Student: The target is a TonB C-terminal domain-containing protein from unclassified Gemmatimonadota.

Target sequence: MPLSTQNAEGISRDPDIGISQLFSSEGPEVLSGPLPRYPELLRQAGIQGRVVLEATVDTTGRVELVSVTIVSATNPAFVEPARQALLATLFRPGEVGGRATRMRVRIPFEFTLKNGTAAVH

Starting minibinder: SSNFSAEEILNALDELLDAAGVTEEMKKIYLKAIKKLLKKGKKYSKKVAKILLEFIQSIFPGKEPPESFADVLKSLKDVVNQ

Predicted starting complex, target first:
């Protein structure tokens, strides 16, 4: 994290650092959710991968449907399973100053195979 | 007819994957896996058709596939609905 000392003493300033000192904030946290489906073709082929999605979590802790974007994906066939899992995930909402606030999250999904069993992080 | 041979399916998927912008290296991996799924000399079953449709949807989510793929797509859907 770039620290505020660059902002205060004539080096550089980051107004976002100053703002965060005035308001306490806490990002959304996963409460529950399904594992993504492992695509059957990829499972049979032994193909593993990683997807990072970004989305907005609303004040009720749910992902907004049209907010989901792809940050990265090692294989495009993992994106839709990850998207469906993310859309079905319940979060504790993010907070600013103790108030539930819409916030964006980035969620990684790791698709791995151990003894033929799919695992997602 | 509406049923395609394994070779016809693989050729159509080659074109579909190009249209989806899949890298050549990834395309080879997918086609090898699909070829194994189709097993030499067999027509595709309902189970195989479902796996292929799942894969196509994952590669082309909410997009219209190329017109050249339309007959293959219909054939797969017909098999699933038998």
């Amino acid at each position: 994290m770039p620290l505020s000392t660059q902002n205060a003493e004539g080096i550089s300033r980051d107004p976002d650092i100053g703002i965060s000192q005035l308001f306490s904030s806490e990002g959304p946290e996963v409460l529950s959710g399904p594992l993504p489906r492992y695509p059957e073709l990829l499972r049979q082929a032994g193909i593993q991968g990683r997807v990072v999605l970004e989305a907005t979590v609303d004040t009720t802790g749910r992902v907004e449907l049209v907010s989901v974007t792809i940050v990265s994906a090692t294989n495009p066939a993992f994106v839709e399973p990850a998207r469906q899992a993310l859309l079905a995930t319940l979060f504790r909402p993010g907070e600013v100053g103790g108030r539930a606030t819409r916030m964006r999250v980035r969620i990684p999904f790791e698709f791995t195979l151990k003894n033929g069993t799919a695992a997602v992080h | 007819s509406s049923n395609f041979s394994a070779e016809e399916i693989l050729n159509a998927l080659d074109e579909l994957l190009d249209a989806a912008g899949v890298t050549e290296e990834m395309k080879k991996i997918y086609l090898k896996a699909i070829k194994k799924l189709l097993k030499k000399g067999k027509k595709y079953s309902k189970k195989v058709a479902k796996i292929l449709l799942e894969f196509i949807q994952s590669i082309f989510p909410g997009k219209e596939p190329p017109e050249s793929f339309a007959d293959v797509l219909k054939s797969l859907k017909d098999v699933v609905n038998q």

Tutor: All the structures and changes in binding here come from computation, not from measurement.

Student: What happens with L37->Y and S58->T together in the binder?

Tutor: That design scores far below the start, which stays the parent. Binder L37, in helix 2, rests against target L41, and S58, in helix 3, against target A77. After the swaps, the complex cannot be modelled reliably. A bulky tyrosine might crowd L41, or the branched threonine might fit its helix poorly, but the pair cannot be separated.

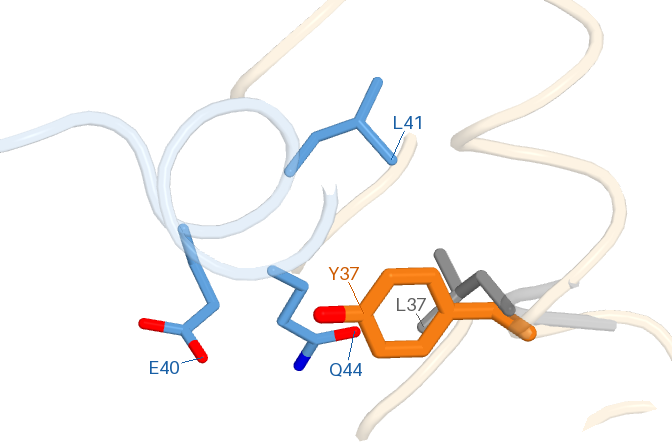
L37->Y overlaid on the parent's pose near target E40, L41 and Q44, with the old side chain gray, the new one orange and target residues blue. Each close-up shows one of several predicted models, with close polar atoms joined by dashes; the description keeps to bonds found in a majority of the models.

Student: What about Y30->N?

Tutor: It scores level with the parent and is not kept. The tyrosine, in binder helix 2, lies against target N75 and hydrogen-bonds to it. Asparagine keeps a bond to N75 but loses the packing, while binder V22 and M26 settle against target P76 and T74. Those gains may offset the missing ring.

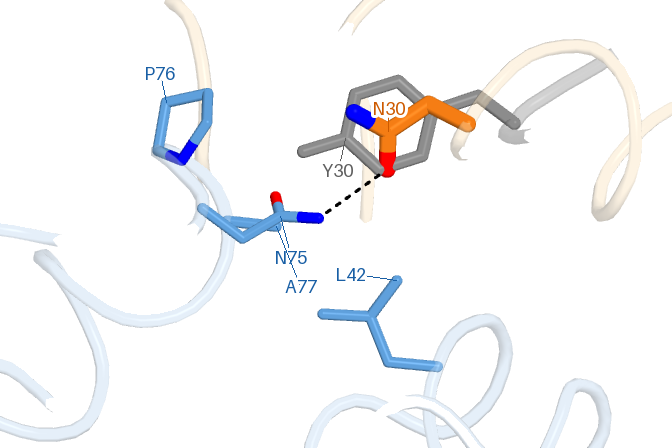
Y30->N with target L42, N75, P76 and A77.

Student: And Y30->F?

Tutor: This underperforms badly in silico, so the parent stands. Phenylalanine lacks the hydroxyl that lets tyrosine bond to target N75, and no dependable binding arrangement emerges. Perhaps a large ring suits this spot only when it has a polar tip.

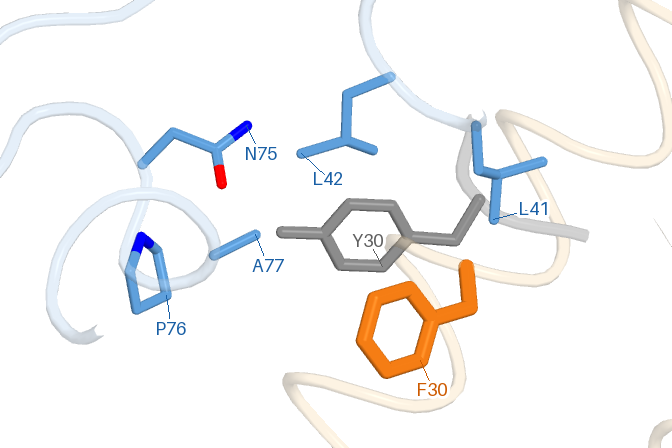
Y30->F beside target L41, L42, N75, P76 and A77.

Student: How does M26->H do?

Tutor: It outperforms the parent in silico and takes its place. The methionine, in binder helix 2, only grazes target T74 and N75. Histidine hydrogen-bonds to the T74 backbone and lies against N75 and P76, and binder Y30 gains contact with target L42. A compact ring that can hydrogen-bond seems well matched to this polar stretch of the target.

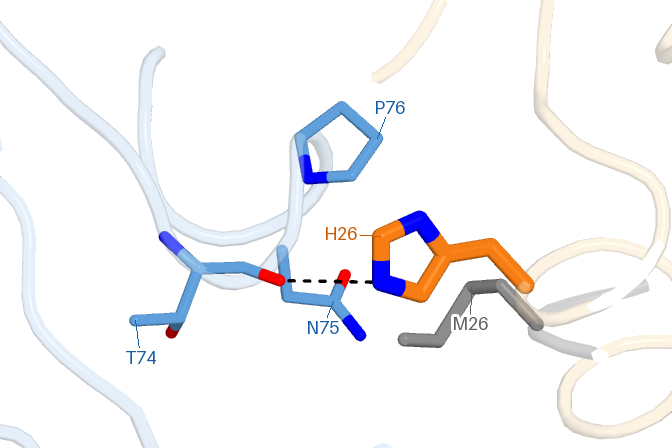
M26->H with target T74, N75 and P76.

Student: What does S58->M do on top of that?

Tutor: The design scores above the parent, so M58 is carried forward with H26. In the parent, the short serine just brushes target P76, A77, E80 and P81. Methionine reaches target P39 and P81, and binder F55 gains contact with target L42. Proline rings offer nonpolar surface, which a long, flexible side chain can plausibly cover better than serine.

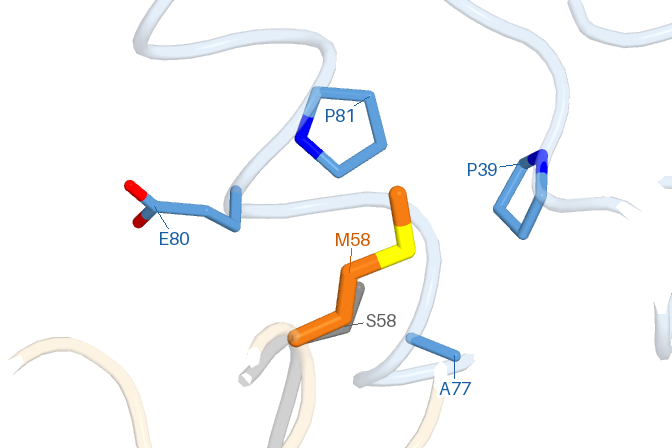
S58->M among target P39, A77, E80 and P81.

Student: What comes of I56->V?

Tutor: It scores about even with the parent, and I56 stays. Neither side chain at this position in binder helix 3 makes lasting contact with the target, so trimming a methyl group probably changes little at the interface.

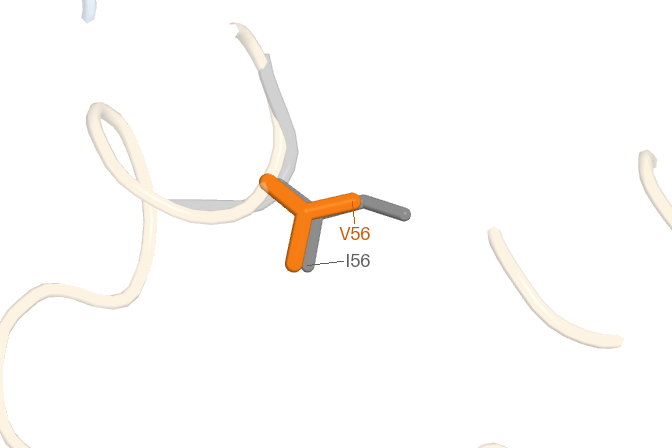
I56->V, with no target residue near enough to draw.

Student: What about Y30->F now that H26 and M58 are in place?

Tutor: Again it scores far below the parent and is dropped. Binder Y30 now nestles against target L42, N75, P76 and A77, with hydrogen bonds to N75 and the A77 backbone. Phenylalanine's side chain cannot form such bonds, and the predicted docking becomes uncertain. The earlier swaps evidently do not compensate.

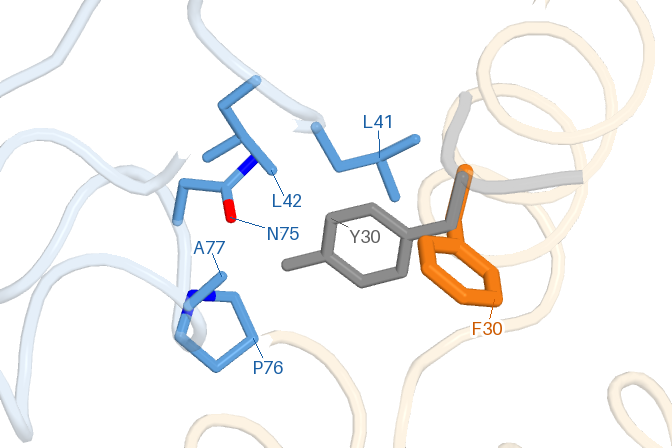
Y30->F overlaid on the parent's pose near target L41, L42, N75, P76 and A77.

Student: And Y30->L together with I59->V?

Tutor: This pair outperforms the parent in silico, and both swaps are kept. Binder L30 gives up the tyrosine's contacts and turns to target L41 and I47, natural partners for leucine. In helix 3, V59 touches target P76 as well as A77, which I59 already touched.

The neighbours shift too. Binder H26 leaves target T74 and P76, hydrogen-bonds to N75 and leans on I47. Binder V22 meets target P76, while binder A33 loses target L41. Neither swap can take the credit alone, but position 30 need not hydrogen-bond in this setting, perhaps because H26 now satisfies N75.

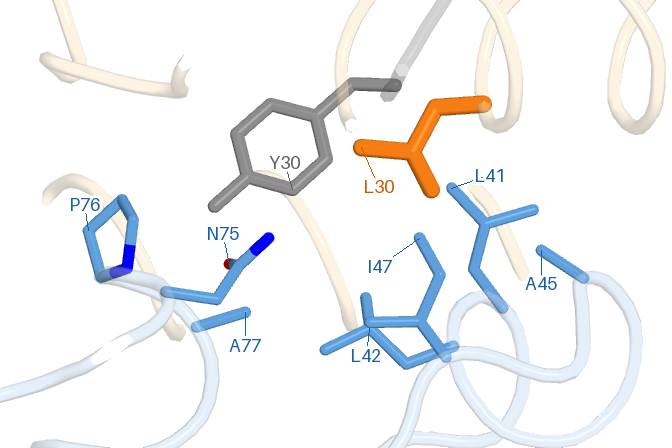
Y30->L with target L41, L42, A45, I47, N75, P76 and A77.

Student: How do G21->A and V59->G fare together?

Tutor: They score far below the parent, which is retained. Binder G21 sits in a loop at the fringe of target P76, while V59 covers P76 and A77. The variant has no trustworthy placement on the target. Glycine at 59 removes a nonpolar side chain and may loosen the helix, and alanine at 21 may strain the loop. Either could be responsible.

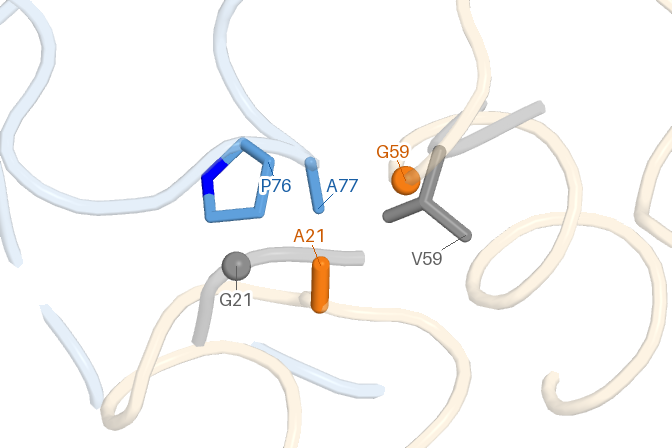
V59->G and G21->A overlaid on the parent's pose near target P76 and A77.

Student: What happens with E54->Y?

Tutor: It underperforms by a wide margin in silico and is discarded. Binder E54, in helix 3, hydrogen-bonds to the backbone of target E40, and in the starting design it also forms a salt bridge with target R37. With tyrosine, the binding geometry is unresolved. A carboxylate is a good acceptor for a backbone NH, and a bulky neutral ring probably cannot stand in for it.

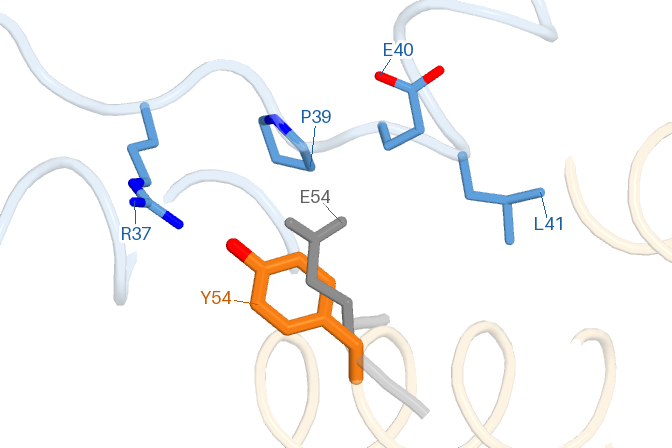
E54->Y beside target R37, P39, E40 and L41.

Student: What about F55->R?

Tutor: The design scores far below the parent, so F55 stays. This ring in binder helix 3 sits against target L41, L42 and A77, all nonpolar. Arginine yields no convincing complex, plausibly because it brings a charge into a greasy patch.

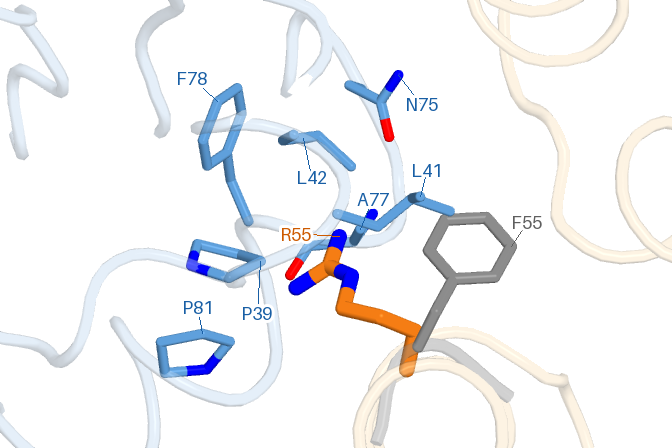
F55->R overlaid on the parent's pose near target P39, L41, L42, N75, A77, F78 and P81.

Student: And F55->W?

Tutor: Tryptophan also underperforms heavily in silico, with no well-defined docking, and is not kept. Being aromatic is apparently not enough. The larger double ring may not fit where phenylalanine meets target L41, L42 and A77.

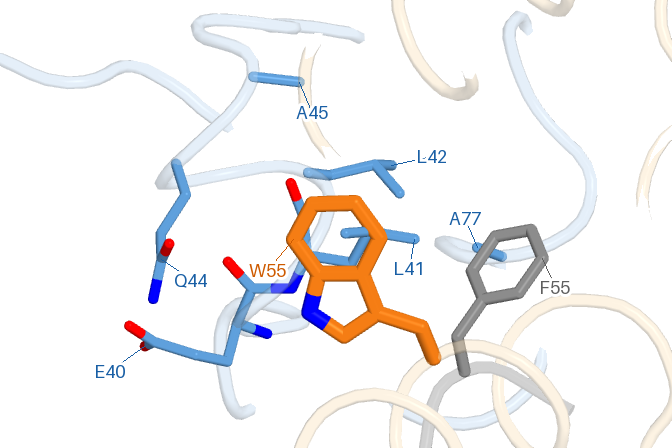
F55->W overlaid on the parent's pose near target E40, L41, L42, Q44, A45 and A77.

Student: How does L52->E do with F55->H?

Tutor: That design scores far below the parent and is set aside. Binder L52, in helix 3, only skims target L41, while F55 is fully engaged with it. Both swaps make nonpolar positions polar, which may be why no reliable complex appears, though their separate shares are unknown.

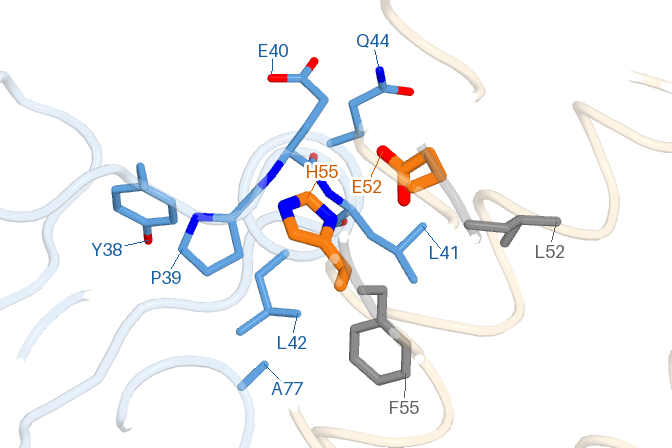
F55->H and L52->E overlaid on the parent's pose near target Y38, P39, E40, L41, L42, Q44 and A77.

Student: What does F55->L give?

Tutor: A design that scores far below the parent, with its position on the target in doubt. Leucine is nonpolar but smaller and not flat, so it may fail to span target L41, L42 and A77. The parent keeps F55.

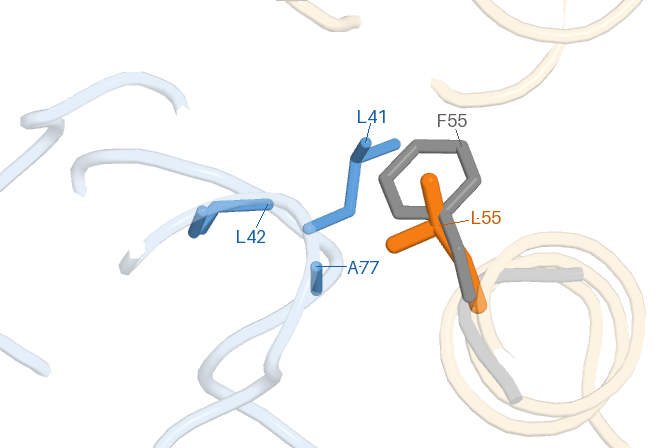
F55->L overlaid on the parent's pose near target L41, L42 and A77.

Student: What about L52->R?

Tutor: It underperforms sharply in silico and is dropped. No credible bound structure is predicted, which binder L52's marginal contact with target L41 does not explain. The leucine may help hold the binder's own helices together, a job that a charged residue would do poorly.

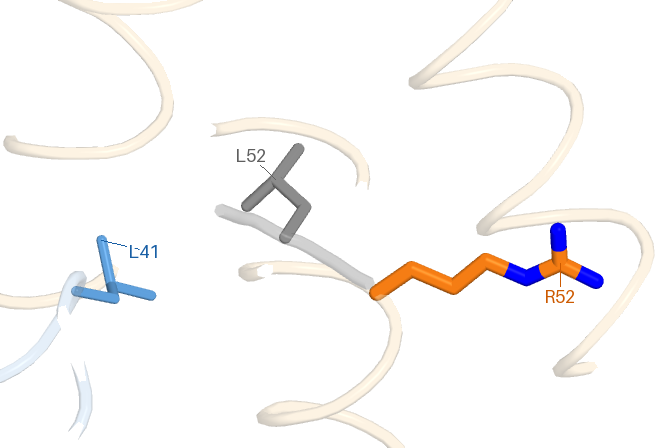
L52->R next to target L41.

Student: How does F55->M fare?

Tutor: Methionine scores far below the parent too, without a settled binding mode, so nothing changes. It is nonpolar and flexible, yet cannot replace the ring against target L41, L42 and A77. Taken together, the swaps at binder position 55 suggest that size and shape matter as well as greasiness.

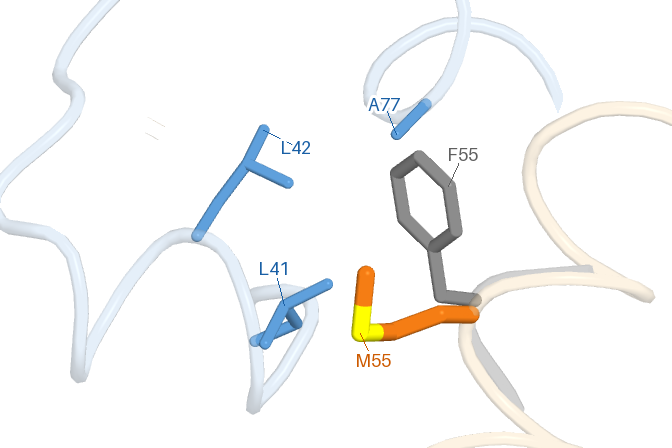
F55->M overlaid on the parent's pose near target L41, L42 and A77.

Student: And L30->F?

Tutor: In silico it underperforms the parent by a long way, and L30 remains. The leucine fits against target L41 and I47, whereas phenylalanine leaves the complex poorly determined. The ring may be too bulky to take leucine's place, while lacking the hydroxyl that anchors tyrosine toward target N75.

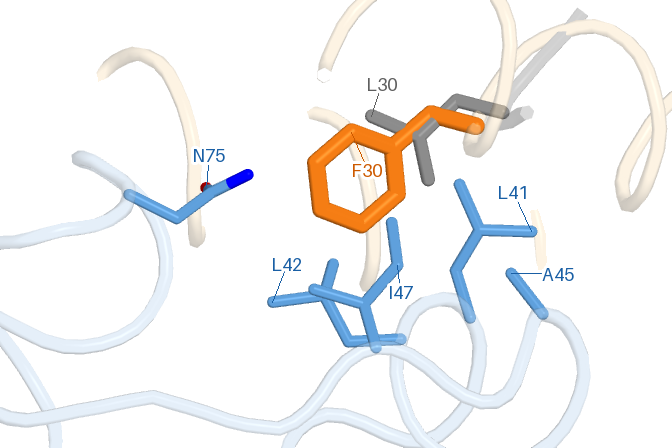
L30->F overlaid on the parent's pose near target L41, L42, A45, I47 and N75.

Student: What happens with H26->M, back to the starting residue?

Tutor: The design scores far below the parent, so H26 is retained. Methionine still touches target I47 and N75, but the hydrogen bond to N75 is gone. Elsewhere, binder I29 loses target A45, L30 loses L41, and V59 loses P76. The starting design has Y30 to bond with N75, but L30 cannot, so the histidine may matter more now.

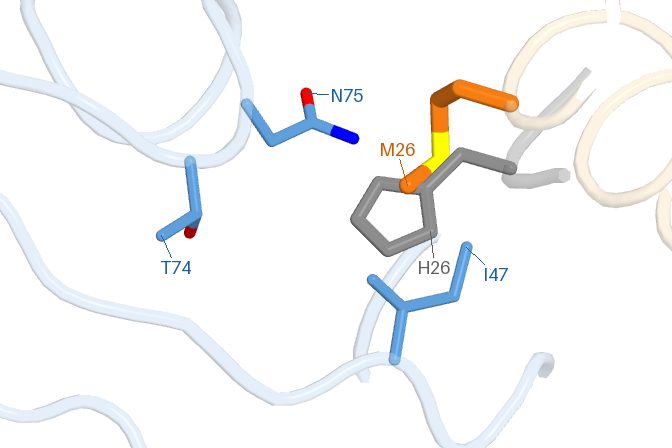
H26->M with target I47, T74 and N75.

Student: And H26->F?

Tutor: It scores far below the parent as well and is not adopted. Phenylalanine offers a ring that might lean on target I47, but no nitrogen to bond with N75, and the prediction finds no secure fit. As with methionine, this points to histidine's polarity.

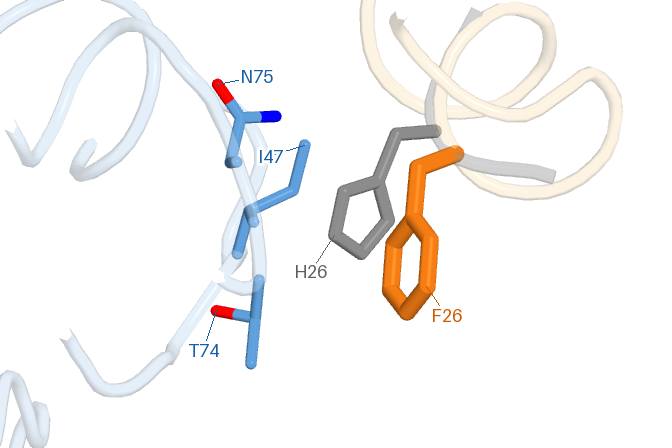
H26->F overlaid on the parent's pose near target I47, T74 and N75.

Student: Which design is best overall?

Tutor: The one carrying M26->H, Y30->L, S58->M and I59->V. It scores far above the start, and its interface is predicted with confidence.

Its sequence: SSNFSAEEILNALDELLDAAGVTEEHKKILLKAIKKLLKKGKKYSKKVAKILLEFIQMVFPGKEPPESFADVLKSLKDVVNQ

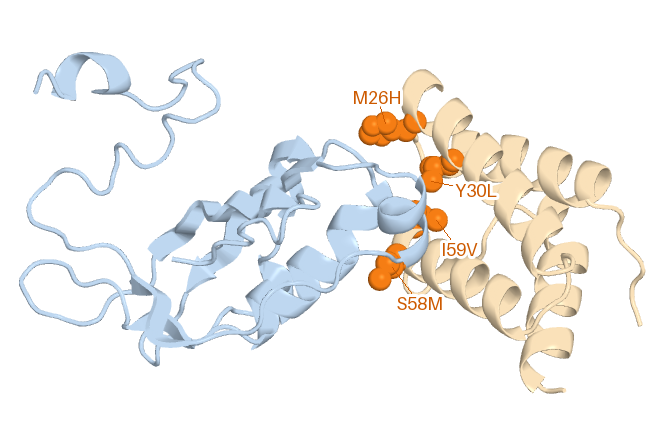
The final complex, with the target pale blue, the binder pale orange and side chains that differ from the start as orange spheres.

Student: So what does this target want from a binder?

Tutor: The predictions favor a closely fitted nonpolar surface around target L41, edged with hydrogen bonds. Binder F55 covers target L41, L42 and A77, and no replacement tried is tolerated. Binder L30 meets target L41 and I47, supported by I29, A33, I34 and I51 along the target's E40 to I47 stretch. A long nonpolar side chain at binder 58, such as methionine, reaches target P39 and P81, while the compact V22 and V59 cover P76.

On the polar side, the predictions favor a hydrogen-bond partner for target N75, supplied by binder H26 in the best design, and glutamate at binder 54 for the target's E40 backbone. They disfavor phenylalanine at binder 26 or 30, methionine at 26 alongside L30, tyrosine at 54, a charge at 52, and any of the tested departures from phenylalanine at 55.